Designing a minibinder against bacteriophage antitermination protein Q

A tryptophan on one of the target's helices was the most distinctive residue of this site, lying among leucines, valines and a tyrosine, with charged side chains nearby. The target was bacteriophage antitermination protein Q from Gammaproteobacteria, possibly a single domain of it, and the binder had 76 residues. No experiment stands behind the structures or binding outcomes described here; all are predictions.

Target sequence: GPVEFVTASWRRAVLSLEDHQKAWLLWNYSENIRFENQVAITQWAWSEFREQLGAKKVAGKTLERLKKLIWLAAQDVKAELAGRETYEYQALADLVGVTPKNWSETFTDRWVEMRRIFLRLDSGALLQVTRSRSQQKATNLDLRGYK

Starting design: DDLSFLFSAPNFDGMTRGQLLQYLRFFKRIIRLLAALSSSDDDDDDDSSSGLSSDEIDELLYELPKQIKEIEDMLR

Computed backbone of the complex, before any changes:
């Protein structure tokens, strides 16, 4: 069918998503990167990460470093999904101002958890946009079938 | 302009090379997701967890490669 019908249906499906899923797809699969989408994604992911921390106590300095890391984890997952180079642990330790030993003892598991949040967001958003598009396409075919 | 992916052009003809490459990544990931769902034909899985019927998955696995080929032809 015409190319414009394909892009229009996917466009409507992305617009129907929850804010964090929509922001993720726009930020990852759009040419123009909007800061508002990055903020929405990162705020959502931070809330998810804080729930995963649960009752564990985290020192204020460590918490500030984790806030920096979640911005970097979003970029790392985006790079990985695009087939680009990802951050090495030594570079991450340098960026947040910790020794490699402190990184491995305190931050590695948290980094993996943060990345997992974004990987699940990607799969979930892609699945949901596909569901929404299929539902909208069936509705559109019904309306056009009236002729 | 947070919807540029959606408002720039309703068809591929008006898209930049960068926009076309982003659609390729988008469609290819969807295909990989759907192929994984389709290939899990092992016995006792509850296929309602995906929310897509096997007919819907099959239709997309027929349709999306055509869209990818069209985009790849435009990038030549």
């Amino acid at each position: 069918g015409p190319v414009e019908f394909v892009t229009a249906s996917w466009r409507r499906a992305v617009l129907s998503l929850e804010d964090h899923q929509k922001a993720w797809l726009l930020w990852n699969y759009s040419e123009n990167i909007r800061f508002e989408n990055q903020v929405a994604i990162t705020q959502w992911a931070w809330s998810e990460f804080r729930e995963q921390l649960g009752a564990k106590k985290v020192a204020g300095k460590t918490l500030e470093r984790l806030k920096k890391l979640i911005w970097l984890a979003a970029q790392d997952v985006k790079a990985e999904l695009a087939g680009r180079e990802t951050y090495e642990y030594q570079a991450l330790a340098d960026l947040v101002g910790v020794t490699p030993k402190n990184w491995s003892e305190t931050f590695t598991d948290r980094w993996v958890e943060m990345r997992r949040i974004f990987l699940r967001l990607d799969s979930g958003a892609l699945l949901q946009v596909t569901r929404s598009r299929s539902q909208q396409k069936a509705t559109n075919l019904d309306l056009r079938g009236y002729k | 302009d947070d919807l540029s992916f959606l408002f720039s052009a309703p068809n591929f003809d008006g898209m930049t090379r960068g926009q076309l490459l982003q659609y390729l990544r988008f469609f290819k990931r969807i295909i990989r997701l759907l192929a994984a769902l389709s290939s899990s034909d092992d016995d006792d899985d509850d296929d309602s967890s995906s929310g897509l019927s096997s007919d819907e998955i099959d239709e997309l696995l027929y349709e999306l490669p055509k869209q990818i080929k069209e985009i790849e032809d435009m990038l030549r």

In the starting model, the binder's first helix lay against target W10, Y29 and L126, its second helix reached target R133 and K137, and its loops added further contacts. Each trial made replacements in the binder and was compared with the current lead, initially the starting design.

1. F26L, S50Q and E59M were tried together. F26, in the first helix, had packed against target W10, Y29, L126 and V129; the loop backbone at S50 had hydrogen-bonded to target R131; and E59, in the second helix, had formed a salt bridge with target K137. All told, the variant was predicted to bind far more weakly. The pose shifted, the leucine only grazed target Y29 and L126, and both polar links disappeared. Any of these losses could have contributed.

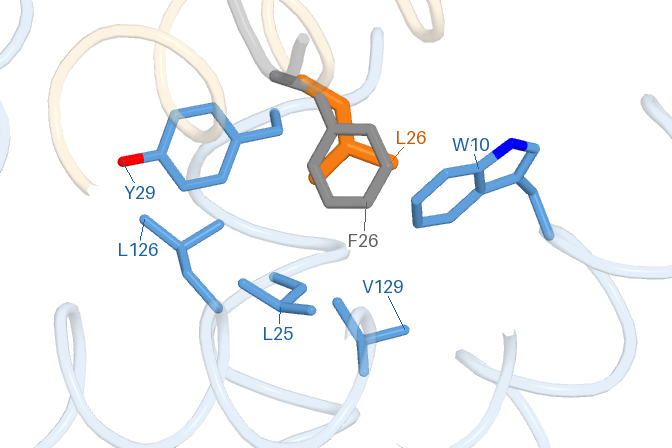
F26L beside target W10, Y29, L126 and V129, with the old side chain gray, the new one orange and target residues blue. These views use one predicted model apiece and draw its polar contacts as dashes; the discussion ignores those that don't recur across predictions.

2. F26L was tried alone, removing the ring that had lain among target W10, Y29, L126 and V129. Its predicted affinity came out behind the current lead's. The pose shifted again, and the leucine lost target W10 and V129, probably being too short to span this hydrophobic patch. The milder decline suggested that S50Q, E59M or both had added to the damage in trial 1.

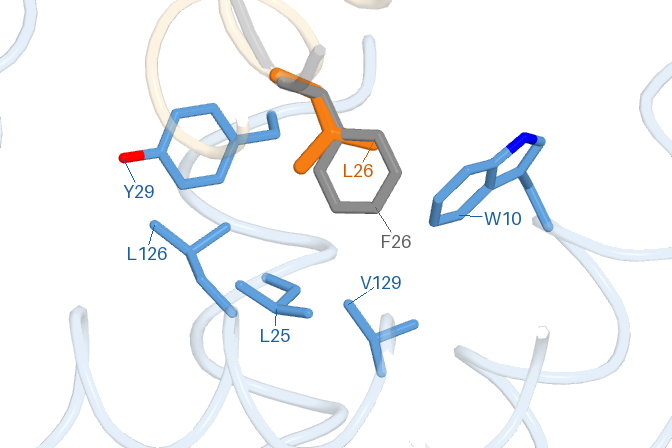
F26L with target W10, L25, Y29, L126 and V129.

3. P10D replaced a loop proline that had brushed target V3, E4 and T7. It was predicted to enhance affinity and became the current lead. The aspartate touched the same residues and target F5, all lightly, so the contacts did not explain the gain. Removing proline's constraint on the backbone may have let the loop settle more comfortably.

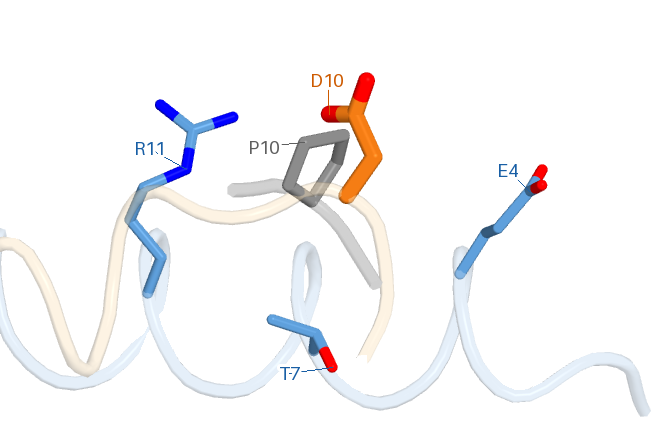
P10D with target E4, T7 and R11.

4. S4K, Q22L and D44E came next. Q22, in the first helix, had packed against target Y29 and S30; of the loop residues, S4 had grazed target L26, S30 and N32, and D44 had no lasting contact. With these included, the binder was expected to track the current lead closely, and they were not kept. The leucine held glutamine's contacts and added target E31, while neither new loop residue engaged the target.

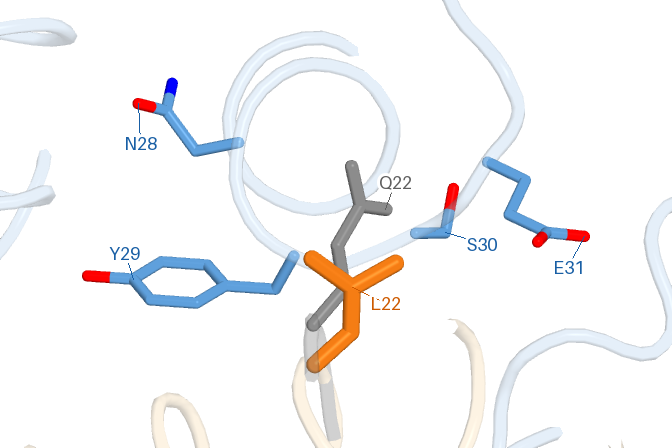
Q22L with target N28, Y29, S30 and E31.

5. D10E lengthened the loop side chain that lay lightly against target V3, E4, F5 and T7. The variant was predicted to bind no differently, and aspartate stayed. The glutamate just reached target R11 but formed no salt bridge, and binder F7 lost a backbone hydrogen bond to that arginine. Side-chain length seemed to matter little here.

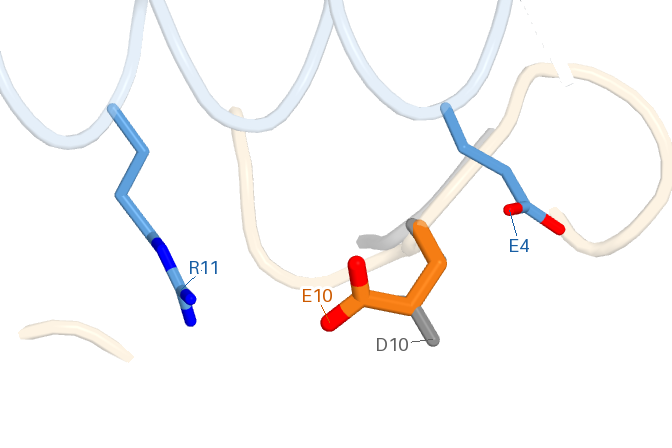
D10E with target E4 and R11.

6. Q22L, F26M and Q67V were combined. Q22 had touched target Y29 and S30, F26 the patch around target W10, and Q67, in the second helix, target V6. Predicted affinity came out even, leaving the current lead in place. In a shifted pose, methionine packed against target V14 and L126, valine kept target V6, and binder R25 gained a salt bridge to target E31. Flexible methionine may have adapted where leucine could not, or the other changes may have compensated.

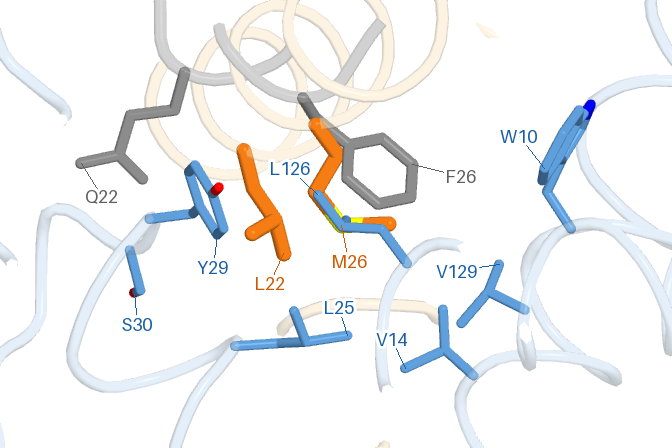
F26M and Q22L with target W10, V14, Y29, S30 and L126.

7. F26Y, R29D and E70W were introduced together. Beside F26 and its hydrophobic patch, binder R29 had packed against target Y29, L81 and L126 and formed a salt bridge with target D122; E70, in the second helix, had grazed target V3. The set was predicted to reduce affinity sharply, and no reliable pose emerged. A buried tyrosine hydroxyl or an aspartate facing target D122 could each be costly, but the replacements were not separated.

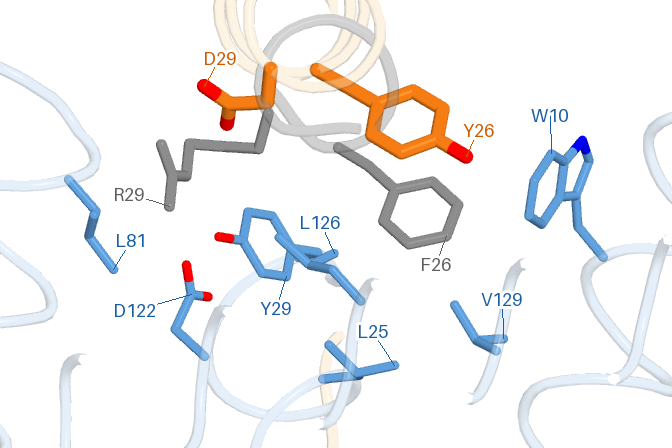
F26Y and R29D, laid onto the earlier design's pose, with target W10, Y29, L81, D122 and L126.

8. S8G removed a loop side chain that had no lasting hold on the target. With it, the binder was expected to match the current lead, which was retained. Glycine brushed target R11, and binder L6 and L64 gained packing on target L26 and W10, respectively, while binder F7 lost its backbone hydrogen bond to target R11. These changes may have cancelled.

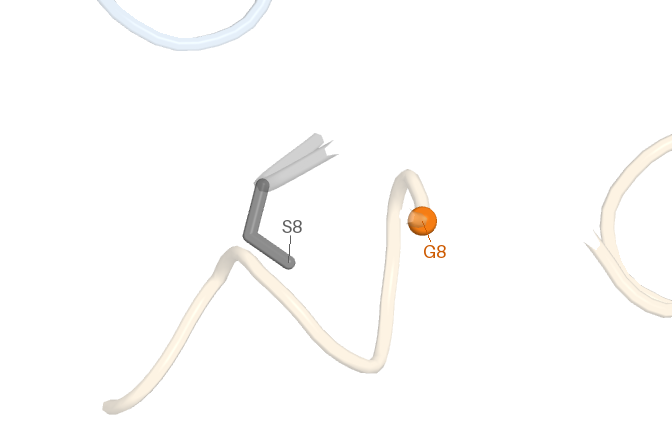
S8G, with the old binder laid onto the new pose and no target residue close enough to draw.

9. Y23F took the hydroxyl off a first-helix ring that packed against target T7. All told, predicted binding was unchanged, and tyrosine stayed. Phenylalanine made the same contact, suggesting that the ring did the work.

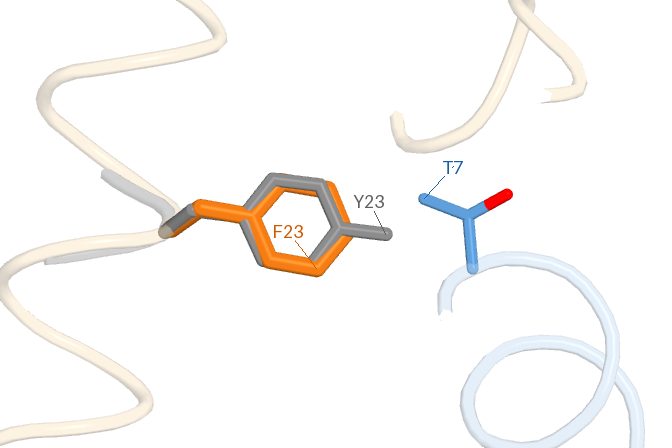
Y23F with target T7.

10. L3Y, D10Y and F26Y introduced three tyrosines. Loop residue L3 had no stable contact in the current lead, D10 had skimmed target V3, E4, F5 and T7, and F26 had occupied the patch around target W10. Predicted affinity came out far behind, with no dependable pose to inspect. F26Y was shared with trial 7, making a hydroxyl in that patch a reasonable suspect, though it was never tested alone.

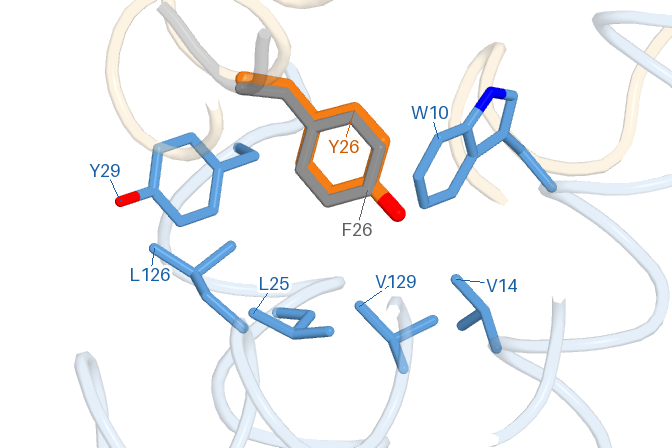
F26Y with target W10, V14, Y29, L126 and V129.

11. S8G and Q22L were joined by L60T. S8 had made no steady contact, Q22 had rested on target Y29 and S30, and L60, in the second helix, had packed against target W10. The combination was predicted to enhance affinity, and all three entered the current lead. Glycine brushed target R11, leucine kept glutamine's partners, and threonine packed against target T130. Binder L64 met target W10, and binder E56 gained target S134. The smaller threonine may have helped reseat the second helix, but it was not isolated, so the credit belonged to the combination.

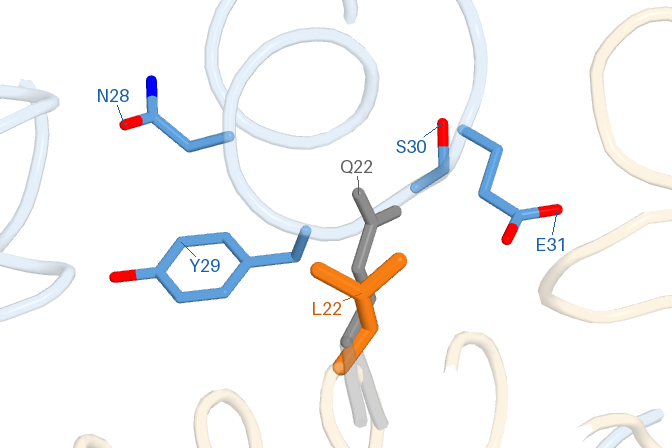
Q22L with target N28, Y29, S30 and E31.

12. Q19G removed a first-helix side chain that packed against target E31. The variant was expected to keep pace with the current lead and was not adopted. Glycine scarcely touched target E31, but binder T16 gained a hydrogen bond to it, perhaps making up the difference.

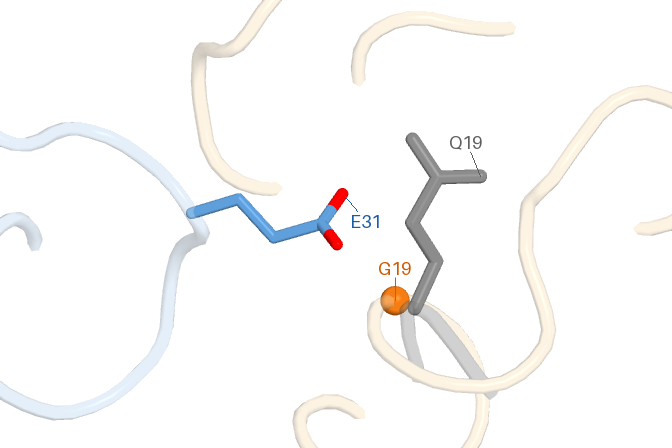
Q19G with target E31.

13. R29F, L64A and E70D were tried together. R29 had packed against target Y29, L81 and L126 while pairing with target D122, L64 had rested on target W10, and E70 had grazed target V3. The variant was predicted to bind much more weakly. Phenylalanine kept the packing but could not form the salt bridge, alanine lost the tryptophan, and aspartate still grazed target V3. The lost charge pair and the lost hydrophobic contact were both plausible causes.

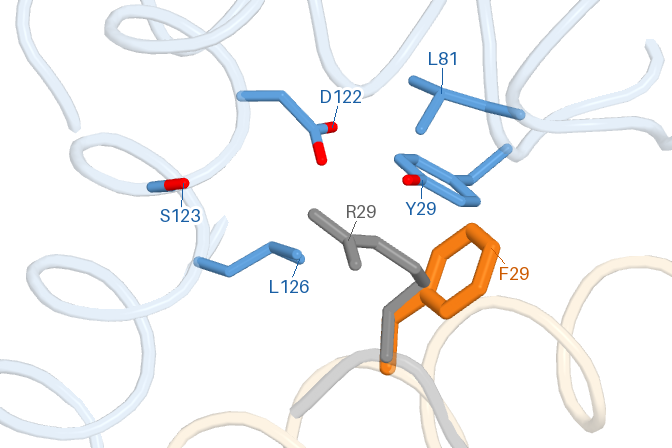
R29F with target Y29, L81, D122, S123 and L126.

14. A9S, F12L and Q19G were combined. In the loop, the A9 backbone had hydrogen-bonded to target T7 and F12 had packed against target V6 and T7; Q19 had touched target E31. Predicted affinity came out even, and none was kept. The backbone bond moved to target R11, leucine moved to target V3, and binder T16 again bonded to target E31. The loop seemed able to trade partners at little cost.

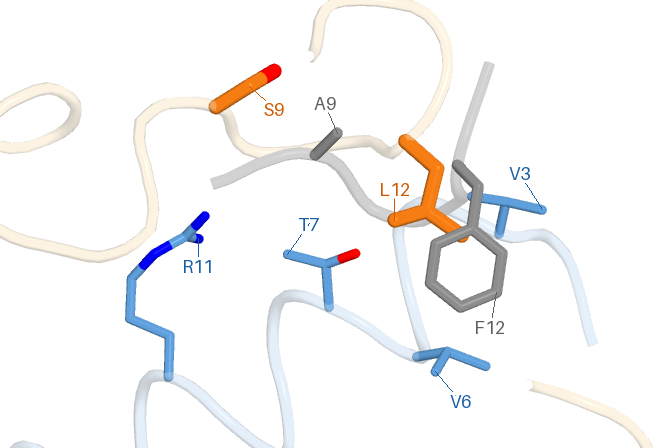
F12L and A9S with target V3, V6, T7 and R11.

15. L3E, G14D and R25M followed. In this lead, L3 had packed against target L15 and L26, loop residue G14 had no regular partner, and R25, in the first helix, had packed against target Y29 and A82. The set was predicted to preserve affinity and was not carried forward. Glutamate kept target L15, aspartate stayed clear, and methionine retained both of arginine's contacts. Position 25 probably contributed through its long side chain more than its charge.

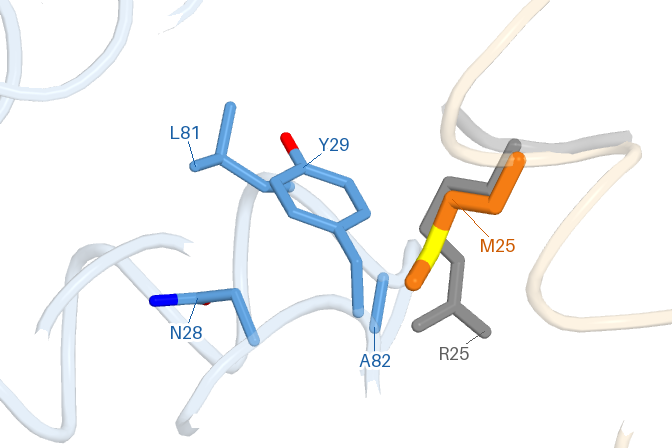
R25M with target N28, Y29, L81 and A82.

16. L3E alone put a charge where leucine had met target L15 and L26. With it, the binder was expected to stay level with the current lead, which stood. Glutamate left both target leucines and only brushed target R11, so that packing apparently contributed little.

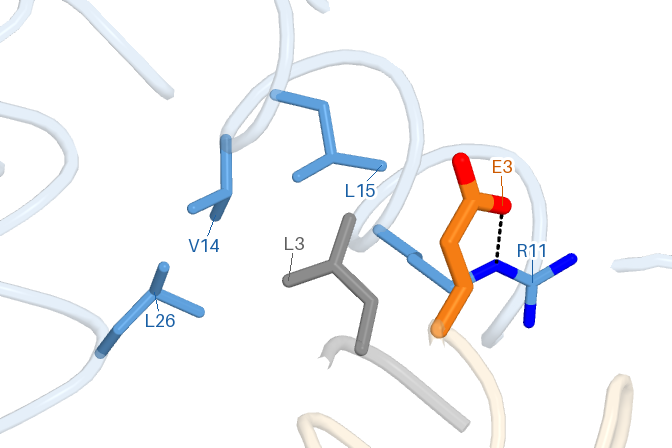
L3E with target R11, V14, L15 and L26.

17. F5S removed a binder loop ring that packed against target E31 and N32. All told, the variant was predicted to bind no differently, and phenylalanine stayed. Serine made no lasting contact. A ring resting on polar residues had probably offered little hydrophobic benefit.

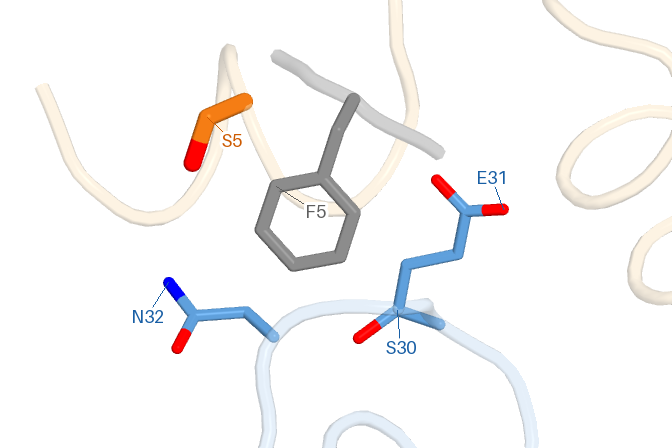
F5S with target S30, E31 and N32.

18. D10N, L37G and E70D were combined. In this lead, the D10 backbone had hydrogen-bonded to target F5 and T7; L37, in the first helix, had grazed target L127, and E70 target V3. Predicted affinity came out even, and the current lead remained. Asparagine made only light contacts, without those hydrogen bonds, and the other two lost touch with the target. Position 10 apparently did not require a charge, and E70D now looked an unlikely cause of the decline in trial 13.

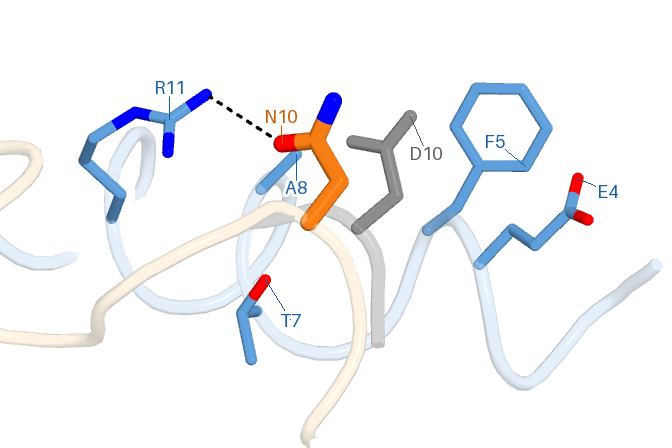
D10N with target E4, F5, T7, A8 and R11.

19. S4K was tried alone, at a loop position with no steady contact in the current lead. It was predicted to preserve affinity and was not kept. Lysine found no partner either, presumably remaining in solvent.

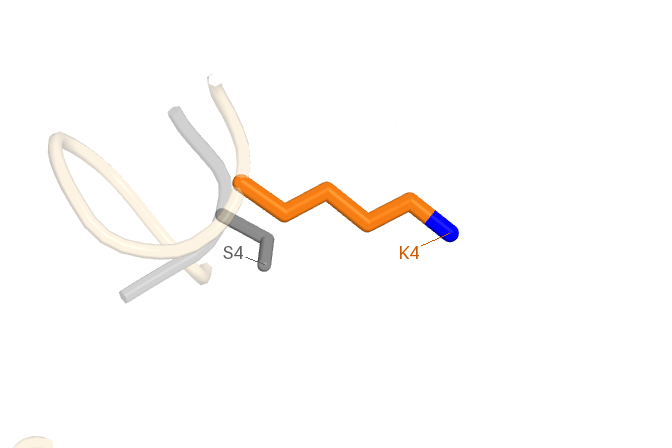
S4K, with no target residue close enough to draw.

The best design overall came from trial 11 and carried S8G, P10D, Q22L and L60T. It was predicted to bind more strongly than the starting design, with a confidently modelled interface.

Final design: DDLSFLFGADNFDGMTRGQLLLYLRFFKRIIRLLAALSSSDDDDDDDSSSGLSSDEIDETLYELPKQIKEIEDMLR

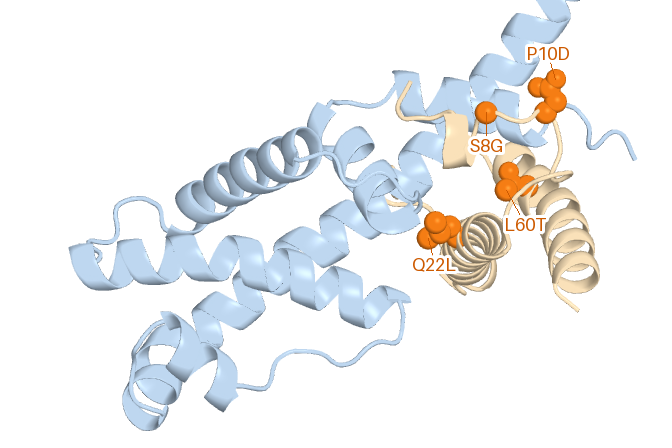
The whole final complex, with the target pale blue, the binder pale orange and side chains that differ from the start as orange spheres.

The predictions favored a binder that covered the hydrophobic patch of target W10, Y29, L126 and V129. Phenylalanine at binder position 26 had the clearest support: leucine weakened predicted binding, methionine was tolerated in one combination, and tyrosine appeared only in variants without a reliable pose. Binder F27, I30 and L33 extended this packing, although they were never varied.

Around that core, the predictions favored keeping arginine at binder position 29 to pair with target D122, leucine at 64 against target W10, and glutamate at 59, which faced target K137 alongside binder E63. Replacing R29, L64 or E59 accompanied large predicted losses, always in combinations, so their individual importance remained uncertain.

The modelled gains came from aspartate in place of proline at binder position 10, where glutamate and asparagine also served, and from G8, L22 and T60 together. Binder positions 3, 4, 5, 19, 23 and 25 tolerated change. What the predictions argued against was leucine or, less certainly, tyrosine at position 26, and stripping away the salt bridges and tryptophan packing around it.